An arginine projects from a helix of methylated-DNA--protein-cysteine methyltransferase, a DNA repair enzyme, at the site addressed here by a helical minibinder of 67 residues. Every structure described is a model, and every effect on binding comes from calculation rather than experiment.

Target sequence: MKNANVYTIMPSKLGDVTLQANEEGLLGIWFETCTTKPDELGTEQASHPVLKQASVELNEYFDGNRQSFDVPLAAKGTDFQKQVWKALTTIPFGETWSYQELANAIGNPKAVRAVGLANGKNPISVIVPCHRVIGKSGKLTGYAGGLERKQALLKLEGIDV

Starting binder sequence: MSSEEKEEMEKILRELLRIVEILEDLLLKLPPGDEEGRDAVYEAINVIYDYMEEHAENFPFLREIFG

Predicted structure:
């Protein structure tokens, strides 16, 4: 009640996007068919400052006018998952990492499978750039918003896959 | 598999997921030089995920993880 969840839905060229936040920051960004989207979103409140900022920044990103994000993030997860998602935010726009590189970045180079699964559980699509992690062969694998959307995000960033 | 058997298996799989998440967090706490302990934790995580993945087709919450 005191830190109640709020949400809004914004249109995008990749379909409608659900944004969820609380007073600490953004909790999630999900495309329409995303498997990690929670059943309960809270109160619809497009006027909430975090949701307004995220909407503006996402629109700028989709228009090609933003490459990094300033909106505060408050994703929920285990300490391990949060370390993986934090490492994802260090992958520059227009670049990709392998799952091995992500495992190396968190100091656990043998944890490739656990890192890959944590990457797939990313609740904040786009802004935490899990789409920038691809398989060793260059093959697209594992994306909660669907492989078509992953391909489209990479293409927007100038990466042919 | 009966409805009751599937419910009980789901409880077991959810407990295994909780255990894996604890093991993953443990990787962050192990001393940097304890490679033997780190290797043991990696192996435990992988074995549990292998078992859970075998059931992914039959349990929607696992398809969300492994799909």
């Amino acid at each position: 009640m005191k830190n109640a969840n709020v949400y809004t839905i914004m249109p995008s060229k990749l379909g409608d996007v659900t944004l969820q936040a609380n007073e600490e920051g953004l909790l999630g960004i999900w495309f329409e068919t995303c498997t990690t989207k929670p059943d309960e979103l809270g109160t619809e409140q497009a006027s909430h400052p975090v949701l307004k900022q995220a909407s503006v920044e996402l629109n700028e990103y989709f228009d090609g006018n933003r490459q990094s994000f300033d909106v505060p993030l408050a994703a929920k997860g285990t300490d391990f998952q949060k370390q993986v998602w934090k490492a994802l935010t260090t992958i520059p726009f227009g670049e990709t990492w392998s799952y091995q590189e992500l495992a190396n970045a968190i100091g656990n180079p043998k944890a490739v499978r656990a890192v890959g699964l944590a990457n797939g559980k990313n609740p904040i699509s786009v802004i935490v750039p899990c789409h920038r992690v691809i398989g060793k062969s260059g093959k697209l694998t594992g994306y909660a918003g669907g492989l078509e959307r992953k391909q489209a995000l990479l293409k927007l960033e100038g990466i042919d896959v | 598999m009966s409805s009751e058997e599937k419910e009980e298996m789901e409880k077991i799989l959810r407990e295994l997921l909780r255990i894996v998440e604890i093991l993953e967090d443990l990787l962050l706490k192990l001393p940097p030089g304890d490679e033997e302990g780190r290797d043991a934790v990696y192996e435990a995580i992988n074995v549990i995920y292998d078992y859970m993945e075998e059931h992914a087709e039959n349990f929607p919450f696992l398809r969300e993880i492994f799909g």

The arginine is the target's Arg113, which forms salt bridges with Asp50 and Glu53 on the binder's second helix. That helix also lies against the target's Lys110, Ala111, Ala114 and Leu117. The binder's first helix covers the target's Thr78, Asp79 and Phe80, and its third reaches Leu117. Each mutant is made from, and compared with, the best design so far, called the template.

## Mutant E24Y

E24Y is predicted to diminish binding sharply. In the template, the binder's Glu24 rests against the target's Phe80 and Ala114. The mutant cannot be placed with confidence, so its contacts are unknown, but a rigid aromatic ring may be too bulky for this space.

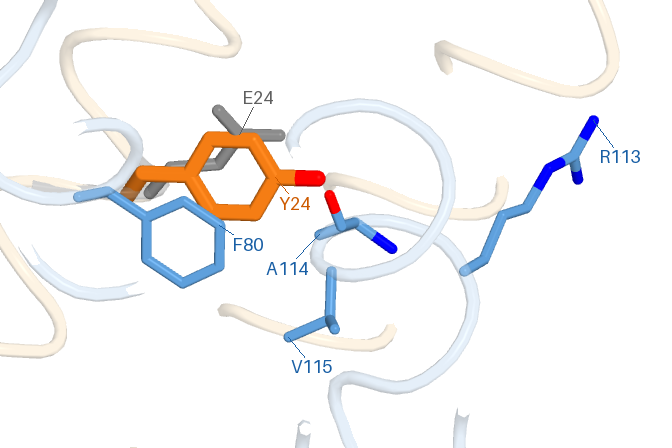
E24Y overlaid on the template's pose near Phe80 and Ala114, with the old side chain gray, the new one orange and target residues blue. Each close-up shows one of several predicted models, with close polar atoms joined by dashes; some don't hold up in repeat predictions, and the text doesn't count them.

## Mutant E24R

With E24R, the modelled interaction becomes much weaker, and again no reliable pose emerges. Arginine is longer than glutamate and would bring positive charge toward the target's Arg113. Since neutral tyrosine fares similarly, size is the simpler shared explanation.

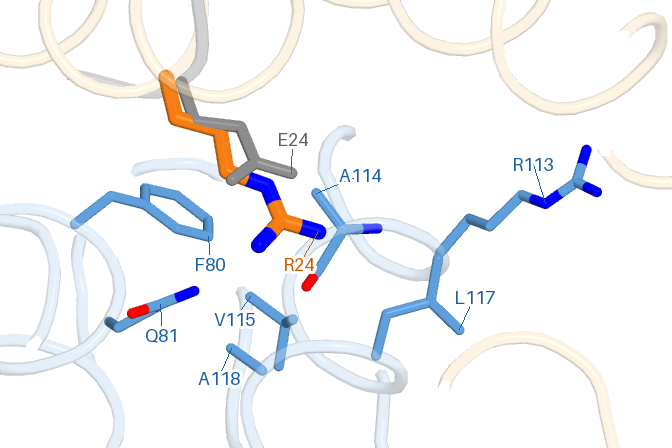
E24R overlaid on the template's pose near Phe80, Arg113, Ala114 and Leu117.

## Mutant R38Q+I65L

R38Q+I65L leaves predicted binding about the same. Gln38 loses the hydrogen bond that the binder's Arg38 makes to the target's Asn108, while Leu65, on the third helix, settles against the target's Leu117 and Lys121, which Ile65 only grazes. The effects may cancel, or both may be small. The template is retained.

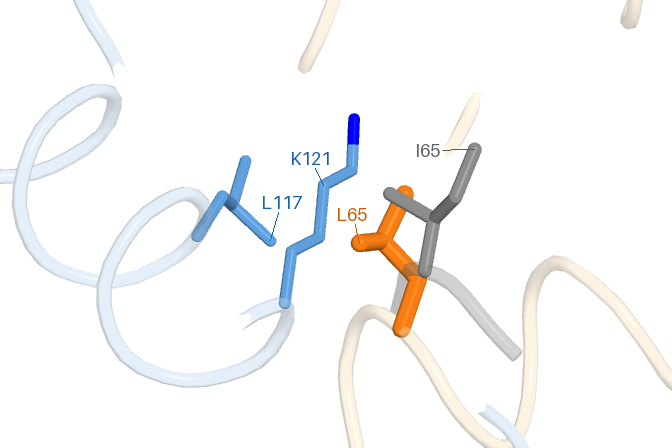
I65L beside the target's Leu117 and Lys121.

## Mutant E21H+D25E

A large loss of binding is predicted for E21H+D25E. On the template's first helix, Glu21 leans on the target's Thr78, and Asp25 hydrogen-bonds to the backbone of the target's Asp79 and Phe80. Such bonds depend on precise reach, which glutamate alters, while histidine removes a negative charge. With no dependable pose, neither change can be singled out.

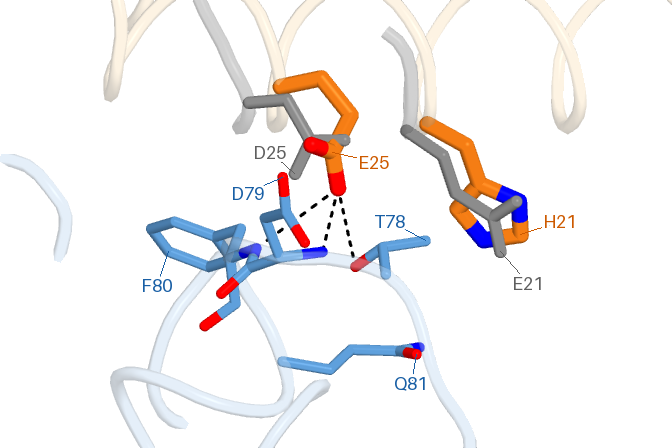
E21H+D25E near the target's Thr78, Asp79, Phe80 and Gln81.

## Mutant E21K+D25N

E21K+D25N also makes the modelled interaction far weaker, leaving the binder's placement uncertain. Asparagine would relieve the like-charge approach between the binder's Asp25 and the target's Asp79, but it accepts hydrogen bonds less strongly. Lysine reverses the charge at position 21. This mutant and the previous one both remove the acid there, a possible common cause.

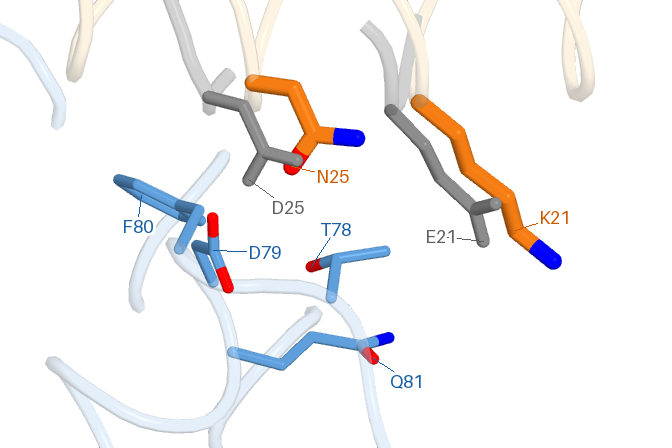
E21K+D25N near the target's Thr78, Asp79, Phe80 and Gln81.

## Mutant E21D+Y49F

E21D+Y49F is predicted to boost binding and becomes the template. The binder's Asp21 keeps the contact with Thr78 and adds a hydrogen bond to the target's Gln81 and a salt bridge to its Lys121. Phe49, on the second helix, stays against the target's Arg113 and Leu117 but leaves Ala114. Nearby, the binder's Ile45, Asn46 and Met52 gain contact with Ala114, Arg113 and Leu117, respectively. The shorter acid's new polar partners offer a plausible explanation, although the two mutations are not tested separately.

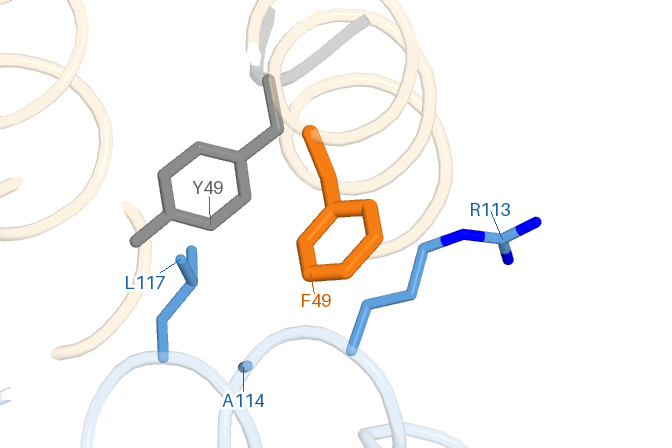
Y49F beside the target's Arg113, Ala114 and Leu117.

## Mutant V20Y+F66L

V20Y+F66L greatly diminishes predicted binding. In the template, the binder's Val20 only brushes the target's Leu117, while Phe66 lies against it and shares a backbone hydrogen bond with the target's Gly142. Tyrosine might crowd this patch, or leucine might fit it poorly, but the mutant yields no trustworthy pose to distinguish these possibilities.

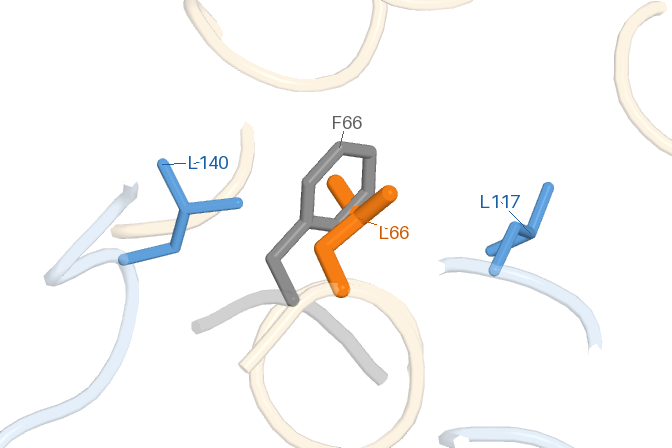
F66L near the target's Leu117 and Leu140.

## Mutant D21H+Y42W

The modelled interaction gets much weaker with D21H+Y42W, and the pose is unresolved. Histidine removes the carboxylate with which the binder's Asp21 engages the target's Gln81 and Lys121. Tryptophan replaces the binder's Tyr42, which hydrogen-bonds to the target's Asn108 and covers Lys110 and Ala111, with a larger ring lacking the hydroxyl. Either change could be responsible.

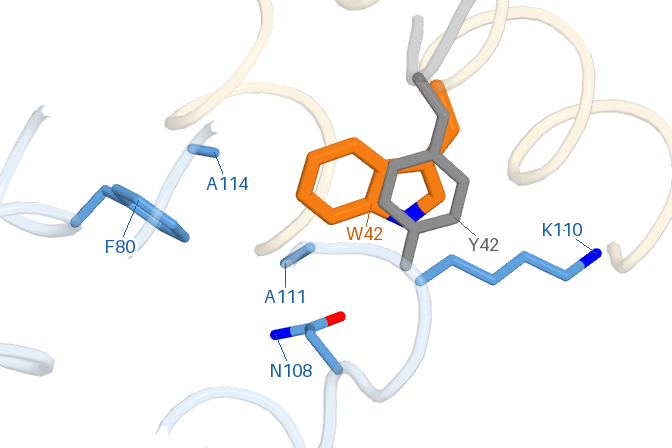
Y42W near the target's Asn108, Lys110 and Ala111.

## Mutant L27P+N46D

For L27P+N46D, the prediction is a steep fall in binding. The binder's Leu27 has only a glancing contact with the target's Phe80, and Pro27 has no consistent one. Asp46 exchanges the packing of Asn46 on the target's Arg113 for a backbone hydrogen bond, without forming a salt bridge.

The binder's Tyr42, Ile45 and Met52 lose contacts with Lys110, Ala114 and Leu117, while its Leu17 and Val20 gain Leu117 and Asp25 gains packing on Asp79. This rearrangement could reflect proline distorting the first helix, although Asp46 may contribute.

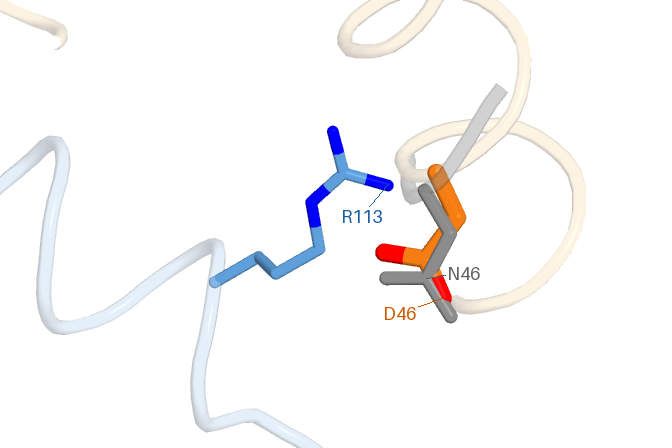
N46D beside the target's Arg113.

## Mutant N46S

N46S is predicted to diminish binding. Like the asparagine it replaces on the second helix, Ser46 touches the target's Arg113, so the contacts do not explain the loss. The smaller side chain may cover less of the arginine.

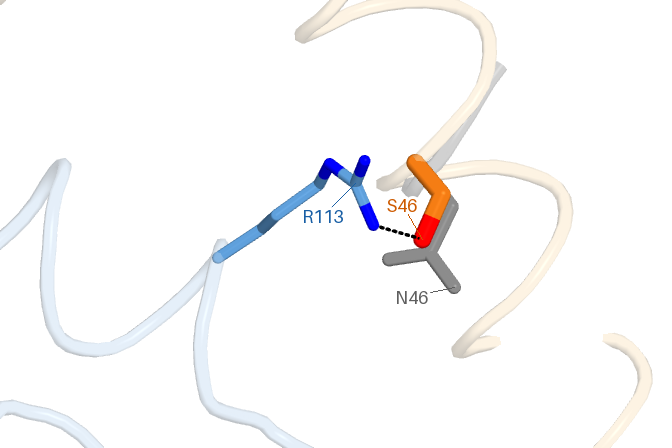
N46S beside the target's Arg113.

## Mutant F66M

With F66M the modelled interaction gets stronger, and the mutation is carried forward. The binder's Met66 remains against the target's Leu117, although the backbone hydrogen bond to Gly142 disappears. No new contact accounts for the gain, but a flexible, unbranched side chain may conform to the leucine better than a ring does.

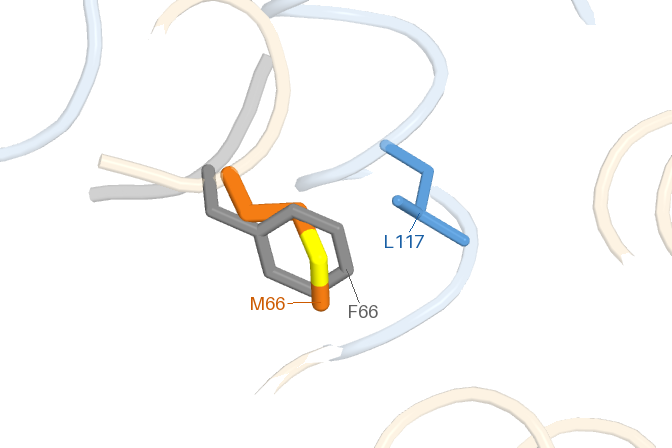
F66M beside the target's Leu117.

## Mutant D25E+L28A

D25E+L28A has little net effect on predicted binding, so the template stands. The binder's Glu25 still touches Thr78 but loses both the backbone bonds to the target's Asp79 and Phe80 and the like-charge approach to Asp79. Ala28 just skims Asp79, whereas Leu28 covers Asp79, Phe80 and Gln83.

The binder's Glu24 now hydrogen-bonds to the target's Thr78 and Gln81, perhaps compensating, while Arg38 and Tyr42 lose contacts with Asn108 and Lys110, respectively. Glutamate is thus tolerated at position 25 in this setting, which shifts suspicion toward histidine in the earlier E21H+D25E.

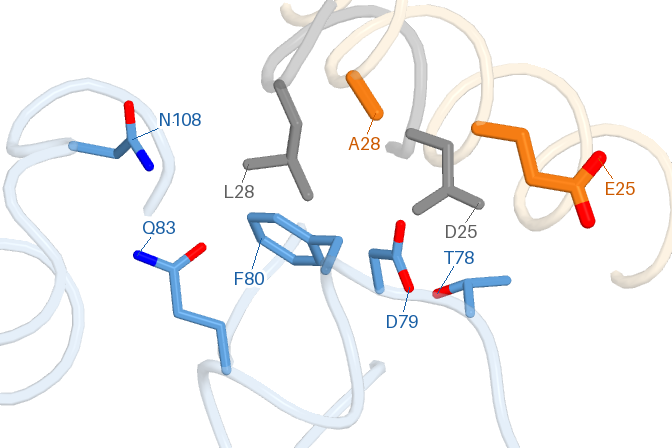
D25E+L28A near the target's Thr78, Asp79, Phe80 and Gln83.

## Mutant E35K

Predicted binding is essentially unchanged by E35K, which is not adopted. Glu35, on the binder's second helix, has no persistent target contact, and Lys35 brings a like charge near the target's Lys110. Solvent probably screens the repulsion at this edge of the interface.

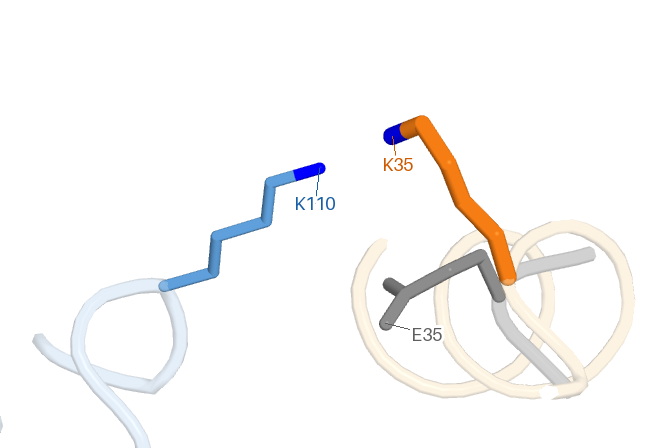
E35K near the target's Lys110.

## Mutant E24A+F49Y

E24A+F49Y is predicted to boost binding and supplies the next template. The binder's Ala24 still meets the target's Phe80, and the restored Tyr49 lies on Arg113 and Leu117 as phenylalanine does. The binder's Leu17 gains contact with Leu117, while Met52 loses it and Asp21 leaves Thr78.

Alanine favors a helix and avoids placing a carboxylate against an aromatic face. A benefit from its small size would fit the results for tyrosine and arginine at position 24, but the restored hydroxyl at position 49 may also matter.

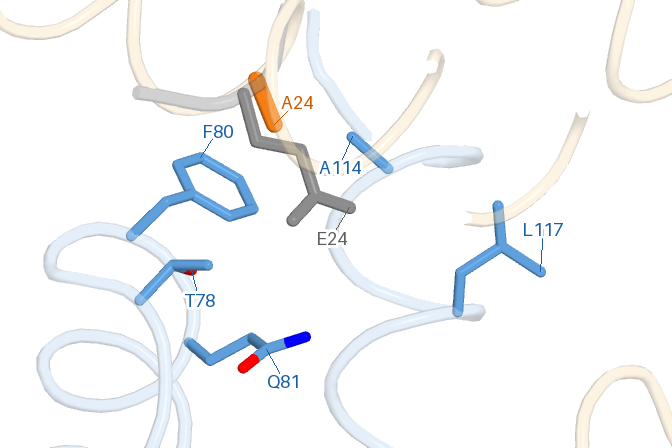
E24A near the target's Phe80, Gln81, Ala114 and Leu117.

## Mutant N46Y

The modelled interaction weakens with N46Y. The binder's Tyr46 contacts the target's Arg113 just as Asn46 does, leaving the cause unclear. Since serine also fares worse, the position may suit the intermediate size and polar amide of asparagine.

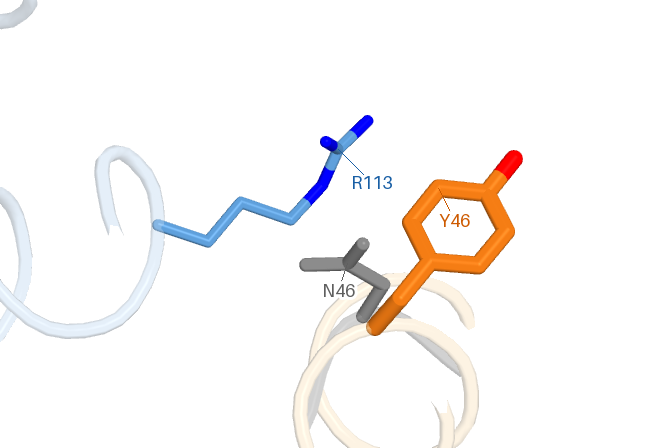
N46Y beside the target's Arg113.

## Mutant A24E+I65F

A24E+I65F is predicted to diminish binding greatly. The binder's Glu24, like alanine, contacts the target's Phe80. Ile65 by now rests on the target's Leu117, Gly120 and Lys121, but Phe65 keeps only Lys121 and reaches the target's Thr36.

The binder's Leu17 and Met66 also leave Leu117. Met52 returns to it, and backbone hydrogen bonds link the binder's Leu17 and Arg63 to the target's Lys121 and Tyr143, respectively. Poorer coverage of Leu117 plausibly explains the loss, though the ring and the returning glutamate cannot be judged separately.

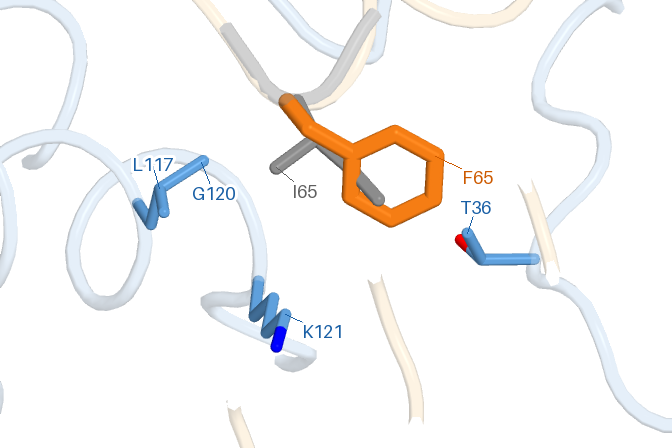
I65F near the target's Thr36, Leu117, Gly120 and Lys121.

## The resulting design

The best design overall is the one produced by E24A+F49Y. Because position 49 returns to tyrosine, it differs from the start by E21D+E24A+F66M. Its interface is modelled with confidence, and its predicted binding is far stronger than that of the starting binder.

Final binder sequence: MSSEEKEEMEKILRELLRIVDILADLLLKLPPGDEEGRDAVYEAINVIYDYMEEHAENFPFLREIMG

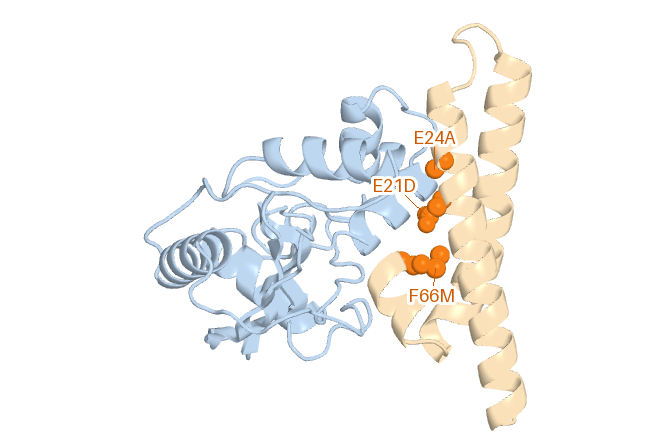
The whole final complex, with the target pale blue, the binder pale orange and the side chains that differ from the start as orange spheres.

## What the target asks of a binder

The predictions favor nonpolar cover for the target's Leu117, supplied by the binder's Leu17, Val20, Tyr49, Ile65 and Met66, with methionine preferred to phenylalanine at position 66. Against the target's Phe80, they favor a small residue at binder position 24, accompanied in the final model by Leu28.

Polar contacts surround this core. The favored design has a short acid at position 21 for the target's Gln81 and Lys121, and Asp25 for the backbone of Asp79 and Phe80, although that pairing appears replaceable. The binder's Asn46, Tyr49 and Asp50 flank Arg113, its Asp39 and Tyr42 serve Lys110 and Asn108, and its Ile45 covers Ala114. The binder's Glu64, never mutated, meets the target's Cys34, Thr35 and Ala144.

The clearest changes to avoid, by these predictions, are tyrosine or arginine at position 24 and serine or tyrosine at position 46. Losing the acid at 21, placing proline in the first helix and adding larger rings at 20, 42 or 65 also look unfavorable, though each is seen only alongside another mutation.